Mutational analysis of a minibinder designed against a HAD superfamily phosphatase

The target was the HAD superfamily (subfamily IIIA) phosphatase TIGR01668 from the Terrabacteria group.

Target sequence: MIDKFVPDKYFKSIYDINYKLLKTSGVKCLVFDIANTLMPESSTKPNKKVKDLFEDLKDMGFKIILISNNFKKNVESFKEELCVDSAYLSFKPFKFKYKKITKLFDFKDTEIACIGDQLLYDILGANRMNFTSILVNPISVDEYAVSKLNRKLENVIIKKITKKDLFKKGRYYE

Starting minibinder sequence: SEEEEQEELMRKFREIMEKLFDEAEEDLKKGKDPSAILAKLRRARKEFKKFYKKANPENKEAMIFVYKMYLKRFINKARE

In silico complex, binder last:
């Protein structure tokens, strides 16, 4: 159960992710969370750095899909500014939305990587679908009190899965 | 060129991993004998080692990632 919160990879930010590794490994589709993954939660638009990254990712041949828990207006602004084909608002469990994504774009589960900053939402959803799960640090440090509690809980979970993973589950090869 | 050889090596590696794990997962779904399923997983490990030996450093990292991904997927399906 707790192993569903284990990300396949962790990076400090979307700019530190080894996208070449993902491409070489057969990933064709990148699913990004917007809030605290691409921009601070309060932001309504991407900055130039995100735009430049997304141009590079498209040049590498990645299909890019945006997912947001925010209201539709933020999703549409990011979709337009980043010139991506698809963006989705999620009010339901990620499994339902992720099934929709695989049907619409005809990607295998092994070809999809999900990037987000939350264990309880982004990583769990991706792992339940057998997508590659990539955790990044949240951009904003002024989170609401509820988010701070969730971050504290996530830090405890990260400690446990790192210890368990190193000890019990990460050793199928050299 | 070596670069083209390494790209082809990686493509073949991804294909053989997909094939062996898809077959093992299908056998699991059909309730086949565990020893036969384990034999396919051992074959996948053997193929991983064979390809890994020939891989340049960048492909070695990707092969580890791909192999771990398929193992994770298999374990998840075995728990369902």
């Amino acid at each position: 159960m707790i192993d569903k919160f284990v990300p396949d990879k962790y990076f400090k930010s979307i700019y530190d992710i080894n996208y070449k590794l993902l491409k070489t490994s057969g990933v064709k589709c990148l699913v990004f969370d917007i809030a605290n993954t691409l921009m601070p939660e309060s932001s309504t638009k991407p900055n130039k750095k995100v735009k430049d990254l997304f141009e590079d990712l498209k040049d590498m041949g990645f299909k890019i899909i945006l997912i947001s828990n925010n209201f539709k207006k933020n999703v549409e602004s990011f979709k337009e500014e980043l010139c991506v084909d698809s963006a989705y608002l999620s009010f339901k469990p990620f499994k339902f939305k992720y099934k929709k994504i695989t049907k619409l774009f005809d990607f295998k589960d092994t070809e999809i990587a999900c990037i987000g900053d939350q264990l309880l939402y982004d990583i769990l959803g991706a792992n339940r679908m057998n997508f590659t799960s990539i955790l990044v640090n949240p951009i904003s440090v002024d989170e609401y009190a509820v988010s701070k509690l969730n971050r504290k809980l996530e830090n405890v979970i990260i400690k446990k899965i790192t210890k368990k993973d190193l000890f019990k589950k990460g050793r199928y090869y050299e | 060129s070596e670069e083209e050889e390494q790209e082809e090596l990686m493509r073949k590696f991804r294909e053989i991993m997909e094939k062996l794990f898809d077959e093992a997962e299908e056998d699991l779904k059909k309730g086949k004998d565990p020893s036969a399923i384990l034999a396919k997983l051992r074959r996948a490990r053997k193929e991983f080692k064979k390809f890994y030996k020939k891989a340049n450093p960048e492909n070695k990292e990707a092969m580890i990632f791909v192999y771990k991904m398929y193992l994770k997927r298999f374990i998840n399906k075995a728990r369902e």

All structures and effects on binding described here were computed, and none was measured.

The first mutant, Y70Q+R79E, altered the third helix of the starting design, which served as the initial reference. There, Tyr70 rested against the target's Thr110 and Arg79 formed a salt bridge with the target's Asp3. Predicted binding was much weaker. No reliable binding mode emerged, so the new side chains could not be assigned contacts. Losing the aromatic ring and placing an acid near Asp3 were both plausible causes.

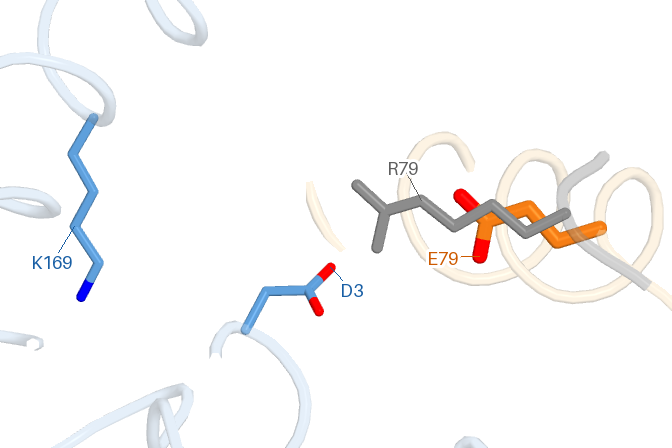
R79E beside target Asp3 and Lys169, with the old side chain in gray, the new one in orange and target residues in blue. Throughout, dashed lines are the polar contacts of just the one model drawn; the text counts only contacts that most of the models share.

K77N replaced a lysine in the same helix that only grazed the target's Asn130. The mutation was predicted to impair binding. Asn77 made equally marginal contact, leaving the result unexplained by the interface, although asparagine's lower helix propensity may have contributed.

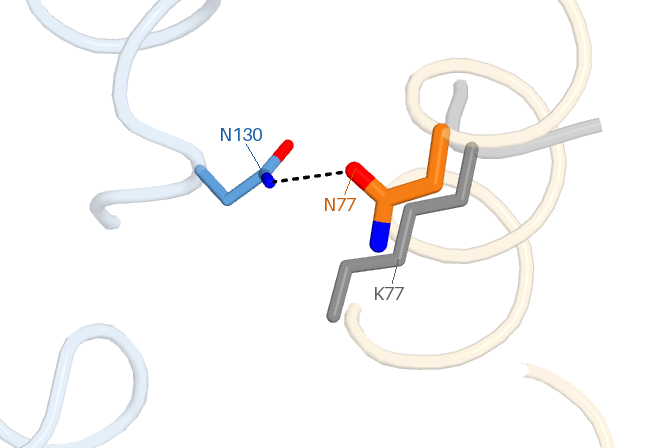
K77N and target Asn130.

R79H changed only the arginine that paired with the target's Asp3. Predicted binding was weaker than that of the reference. His79 kept no consistent contact with the target, probably because histidine is shorter than arginine and mostly uncharged at neutral pH, making it a poor partner for the carboxylate.

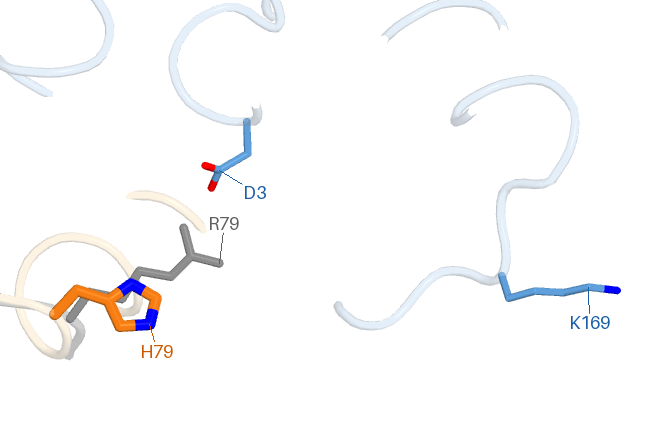
R79H with target Asp3 and Lys169.

In R73Y, tyrosine replaced an arginine that formed a salt bridge with the target's Asp109 and lay against its Asn130. This was predicted to be damaging. The ring touched both residues, but the ion pair was gone, and the binder's Glu61 now approached the like-charged target residue Glu174. Filling the space at position 73 apparently could not substitute for a positive charge.

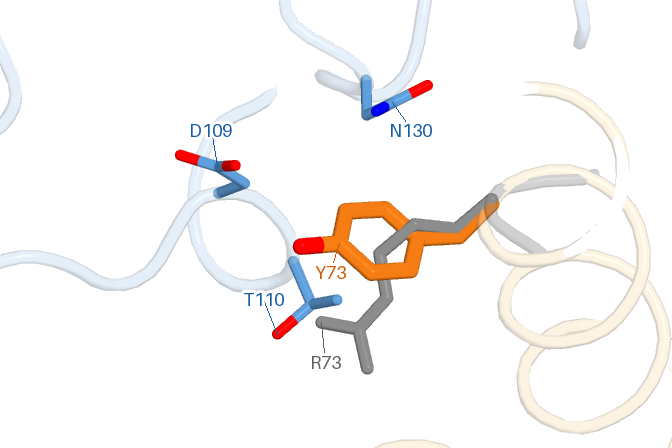
R73Y with target Asp109, Thr110 and Asn130.

R79P put proline in place of the arginine bridging to target Asp3. It was predicted to impair binding severely. Like histidine, proline made no lasting contact with the target. It also lacks a backbone amide hydrogen, so distortion of the end of the helix may account for the greater penalty.

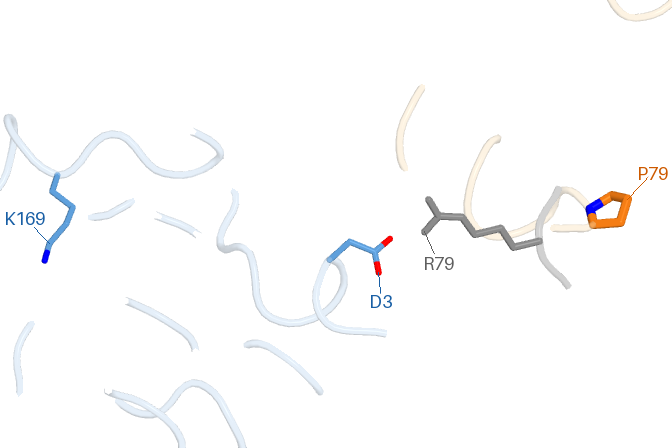
R79P alongside target Asp3 and Lys169.

I64W+R73Y changed Ile64, a third-helix residue without a regular target partner, together with the arginine contacting target Asp109 and Asn130. Predicted binding fell far below that of the reference, and the complex could not be modelled with confidence. Since R73Y alone had cost less, the bulky tryptophan probably added to the harm, at least in this combination.

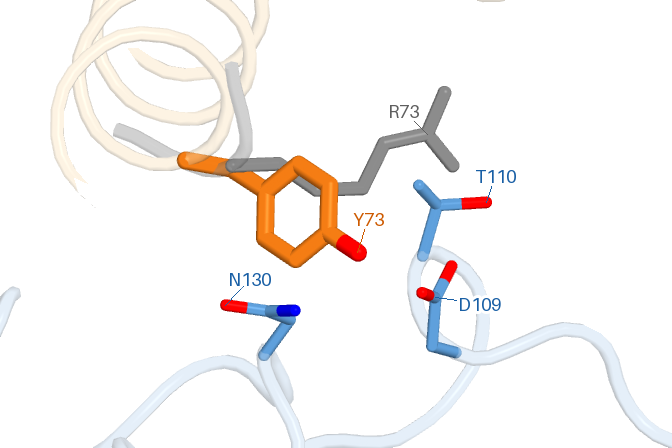
R73Y with target Asp109, Thr110 and Asn130, the mutant being superimposed on the reference pose.

F48W+E58Y involved Phe48, which lay in the second helix and did not engage the target, and Glu58, which leaned on the target's Lys20 and formed a salt bridge with it. The pair was predicted to be tolerated, with essentially no change in binding, and was not adopted. Trp48 stayed out of the interface. Tyr58 lay against target Lys20, Leu21 and Thr24, hydrogen bonding to Thr24 and to the backbone of the other two. These contacts may have offset the lost ion pair, though an effect of Trp48 could not be excluded.

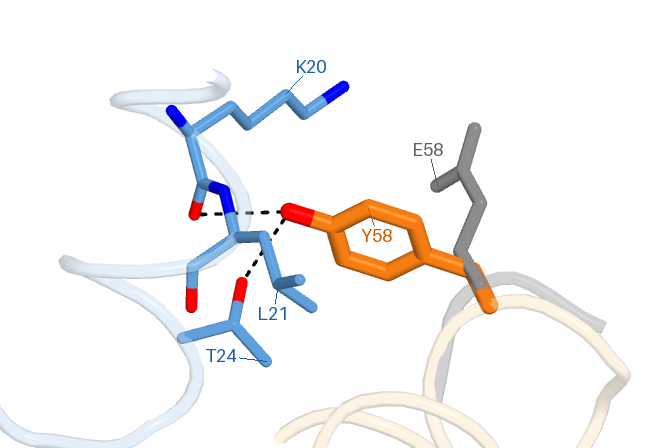
E58Y with target Lys20, Leu21 and Thr24.

F65R+Y70W exchanged two aromatic residues of the third helix. Phe65 had nestled among the target's Lys9, Leu22, Ser25 and Thr132, while Tyr70 covered its Thr110. The combination was predicted to be highly damaging and yielded no dependable model of the complex. Arginine would bring a positive charge into a partly nonpolar site next to Lys9, and tryptophan might be too large at Thr110, but their effects could not be separated.

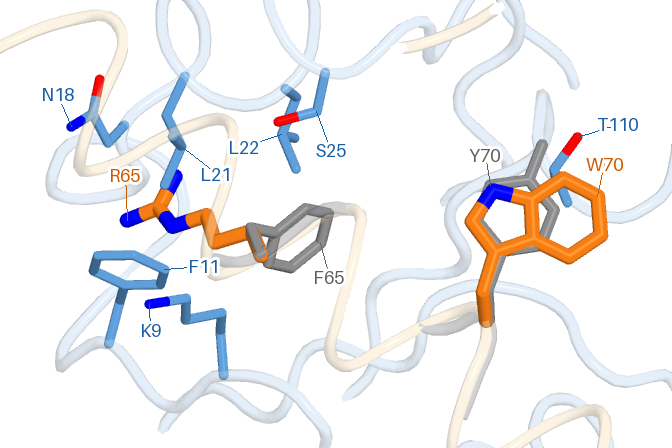
F65R+Y70W superimposed on the reference pose, with target residues including Lys9, Leu22, Ser25 and Thr110.

Y67L replaced a third-helix tyrosine that had no sustained contact with the target. It was predicted to improve binding, and this mutant became the reference. Leu67 did not engage the target either, so direct contacts offered no explanation. Leucine favors helices and may have helped to support the binding helix from within the binder.

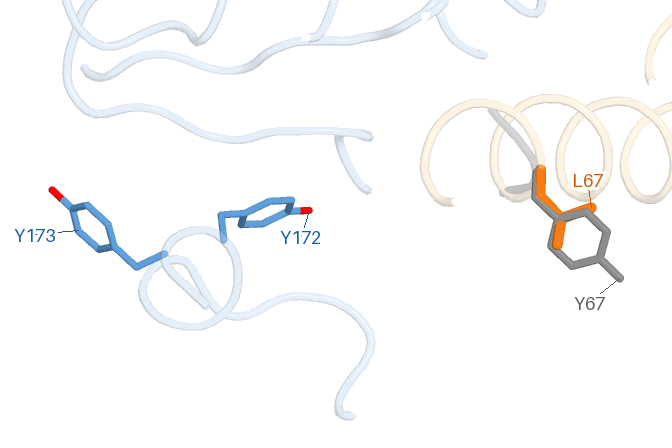
Y67L with target Tyr172 and Tyr173.

On this background, E18A+R79E altered the first-helix Glu18, which lay against the target's Lys108 in a salt bridge, and the arginine paired with target Asp3. Predicted binding was far weaker. Ala18 no longer reached the target, and Glu79 sat close to the negative charge of Asp3. The loss of both ion pairs, with one turned into a repulsion, was the likely cause.

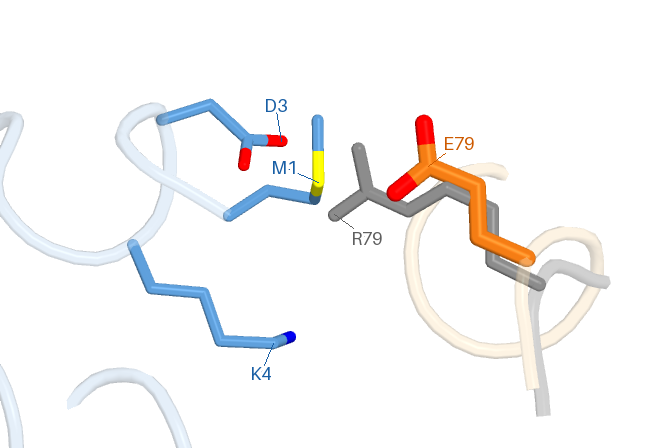
R79E from E18A+R79E, with target Met1, Asp3 and Lys4.

I64A+R79E combined the same charge reversal opposite target Asp3 with shortening of Ile64, which was outside the interface. These mutations were predicted to impair binding greatly. Ala64 remained without a partner and Glu79 again lay near Asp3. Elsewhere, the binder's Met69 gained contact with target Asp8, while its Phe65 lost touch with target Leu22. The recurring proximity of like charges cast suspicion on R79E, although I64A could also have contributed.

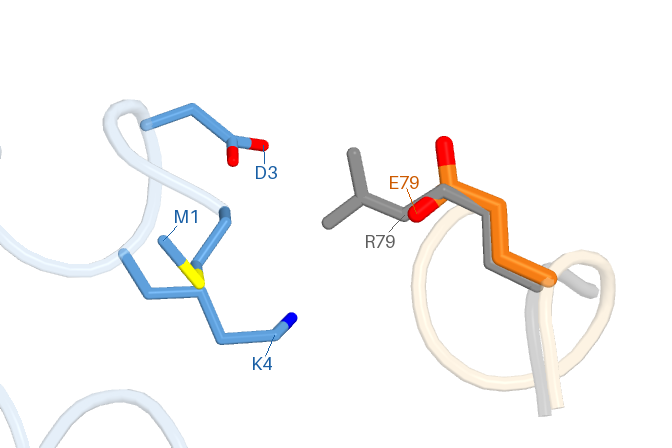
R79E from I64A+R79E, with target Met1, Asp3 and Lys4.

E18K+F65M reversed the charge of the glutamate paired with target Lys108 and replaced the phenylalanine seated among target Lys9, Leu22, Ser25 and Thr132. Predicted binding was much weaker, and no trustworthy placement of the binder was obtained. Lys18 might have been repelled by Lys108, and flexible methionine might have fitted less well than a flat ring. Either or both could have been responsible.

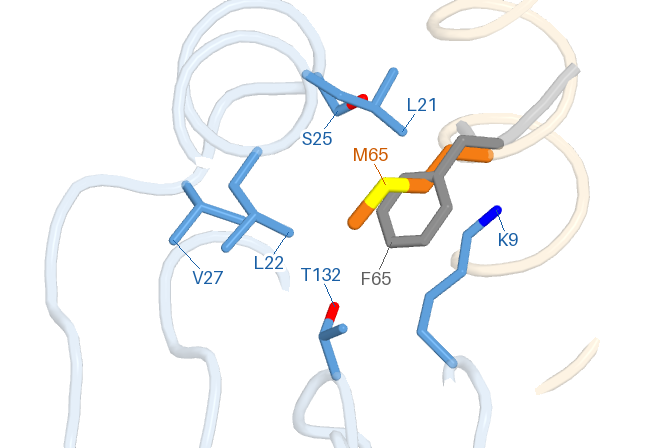
F65M with target Lys9, Leu21, Leu22, Ser25, Val27 and Thr132.

E61K+M69Q changed two third-helix residues, Glu61, which rested on the target's Leu21, and Met69, which touched its Thr110. The mutant was predicted to be advantageous and was taken as the new reference. Gln69 formed a hydrogen bond with target Asp8, whereas Lys61 only brushed target Leu21 and Glu174. The binder's Phe65 also gained contact with Asp8 and lost it with Leu22 and Ser25. An amide can donate a hydrogen bond to a carboxylate as methionine cannot, and lysine may suit the vicinity of Glu174 better than glutamate. Neither mutation was tested alone, so the benefit belonged to the pair.

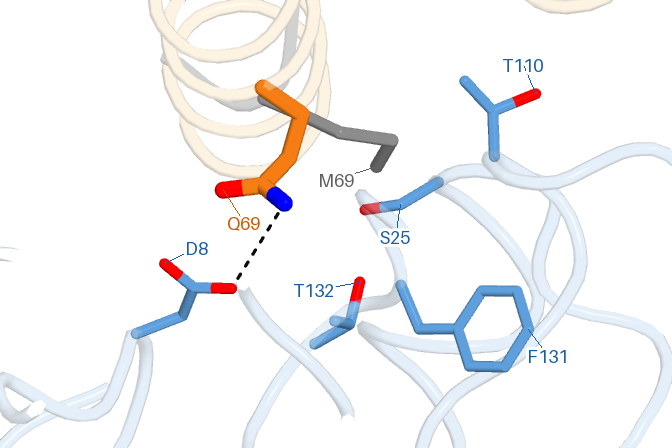
M69Q with target Asp8, Ser25, Thr110, Phe131 and Thr132.

E23Q+I64D altered Glu23 in the first helix and Ile64 in the third, neither of which consistently touched the target. Predicted binding was stronger, and both mutations were carried into the reference. Gln23 and Asp64 also made no steady contribution to the interface, so the contacts did not explain the gain. A change in the binder's surface charge distribution or conformation was possible.

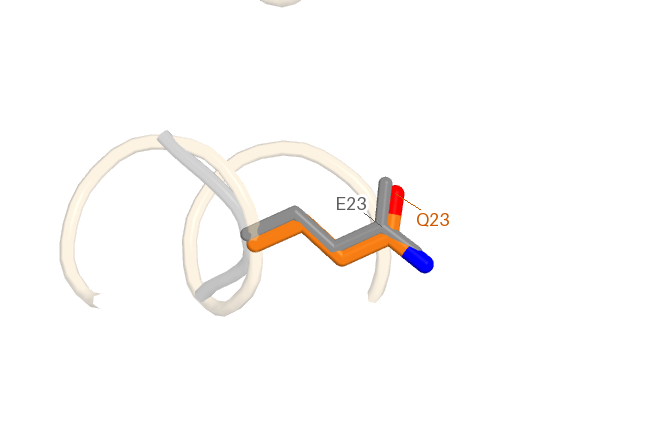
E23Q, with no target residue close enough to be drawn.

E18A was then examined by itself, removing the glutamate that lay against target Lys108 and paired with its charge. It was predicted to be tolerated, leaving binding about the same, and the reference was retained. Ala18 lost the contact with Lys108. The salt bridge therefore appeared dispensable, perhaps because exposed ion pairs gain little over hydration by water. This also pointed to R79E as the main liability in E18A+R79E, although that mutant had a different background.

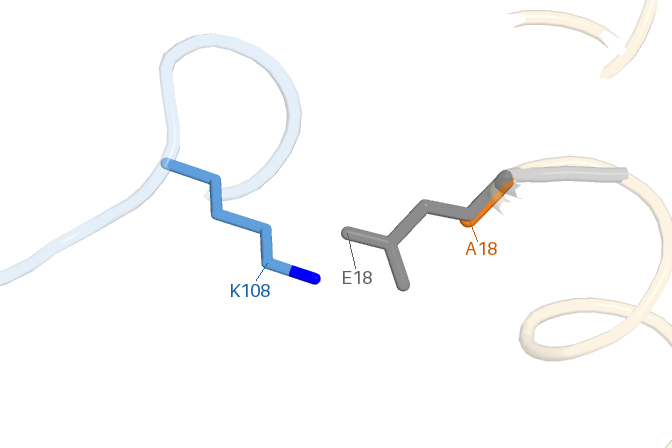
E18A and target Lys108.

Y70Q, likewise made alone, replaced the tyrosine ring lying on target Thr110. It was predicted to be severely damaging. Gln70 scarcely reached Thr110, and additional packing of binder Arg14 on target Ser25 and of binder Arg73 on target Asp109 did not compensate. The ring probably supplied a broad, rigid surface that a flexible polar chain could not reproduce. This mutation might by itself have accounted for the result of Y70Q+R79E.

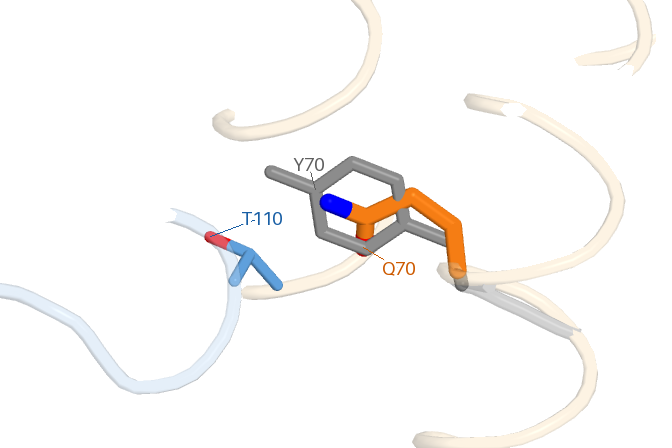
Y70Q and target Thr110.

K12R+R79E joined a conservative exchange at the first-helix Lys12, which had no regular target contact, to reversal of the charge paired with target Asp3. Predicted binding was again far weaker. Neither Arg12 nor Glu79 held a contact with the target. R79E was never isolated, but every replacement of Arg79 was accompanied by weaker predicted binding, whether or not like charges met. Loss of the Asp3 salt bridge was thus the most consistent explanation.

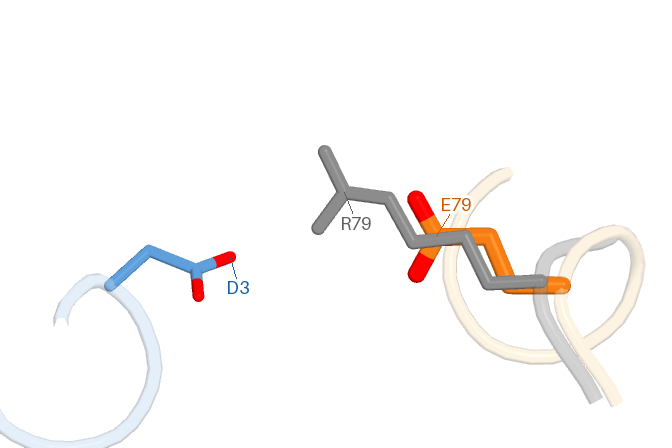
R79E from K12R+R79E, with target Asp3.

The best design overall was the reference carrying E23Q+E61K+I64D+Y67L+M69Q. Its interface was modelled with confidence, and its predicted binding was much stronger than that of the starting design.

Final minibinder sequence: SEEEEQEELMRKFREIMEKLFDQAEEDLKKGKDPSAILAKLRRARKEFKKFYKKANPENKKAMDFVLKQYLKRFINKARE

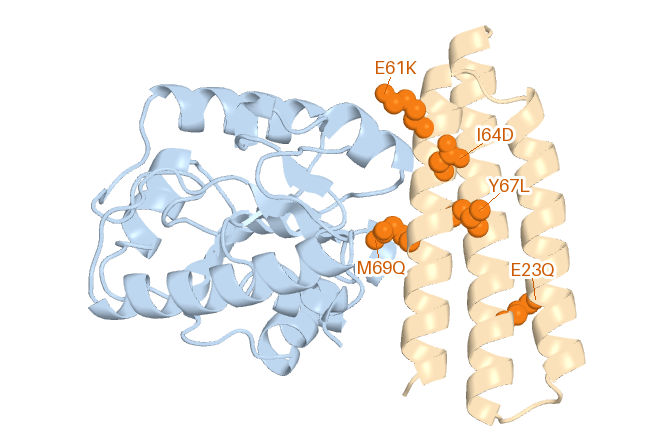
The final complex, with the target in pale blue, the binder in pale orange and the side chains that differ from the start as orange spheres.

Taken together, the predictions favored a binder whose third helix presented basic and polar side chains to the target's aspartates, alongside aromatic packing. Single mutations gave the clearest support for Tyr70 on target Thr110, Arg73 at Asp109 and Arg79 at Asp3, and also favored keeping Lys77. Phe65, which finally lay against target Asp8, Lys9 and Thr132, appeared worth preserving, though it was only replaced in double mutants. The hydrogen-bond donor Gln69 at Asp8 was favored in combination with Lys61. Leu67 and the pair Gln23 and Asp64 were favored without direct contacts.

The remaining interface was not tested by mutation. It included binder Lys72 at target Asp8 and Asn127, binder Asn76 at target Asn130, and binder Met10, Arg14, Ala62 and Val66 around the target's Thr24 to Gly26. The salt bridges from binder Glu18 to Lys108 and from binder Glu58 to Lys20 seemed more negotiable, the latter when tyrosine offered other contacts. The predictions argued against giving up the positive charges at binder positions 73 and 79, placing an acid or proline at 79, or exchanging the ring at 70 for a flexible polar side chain.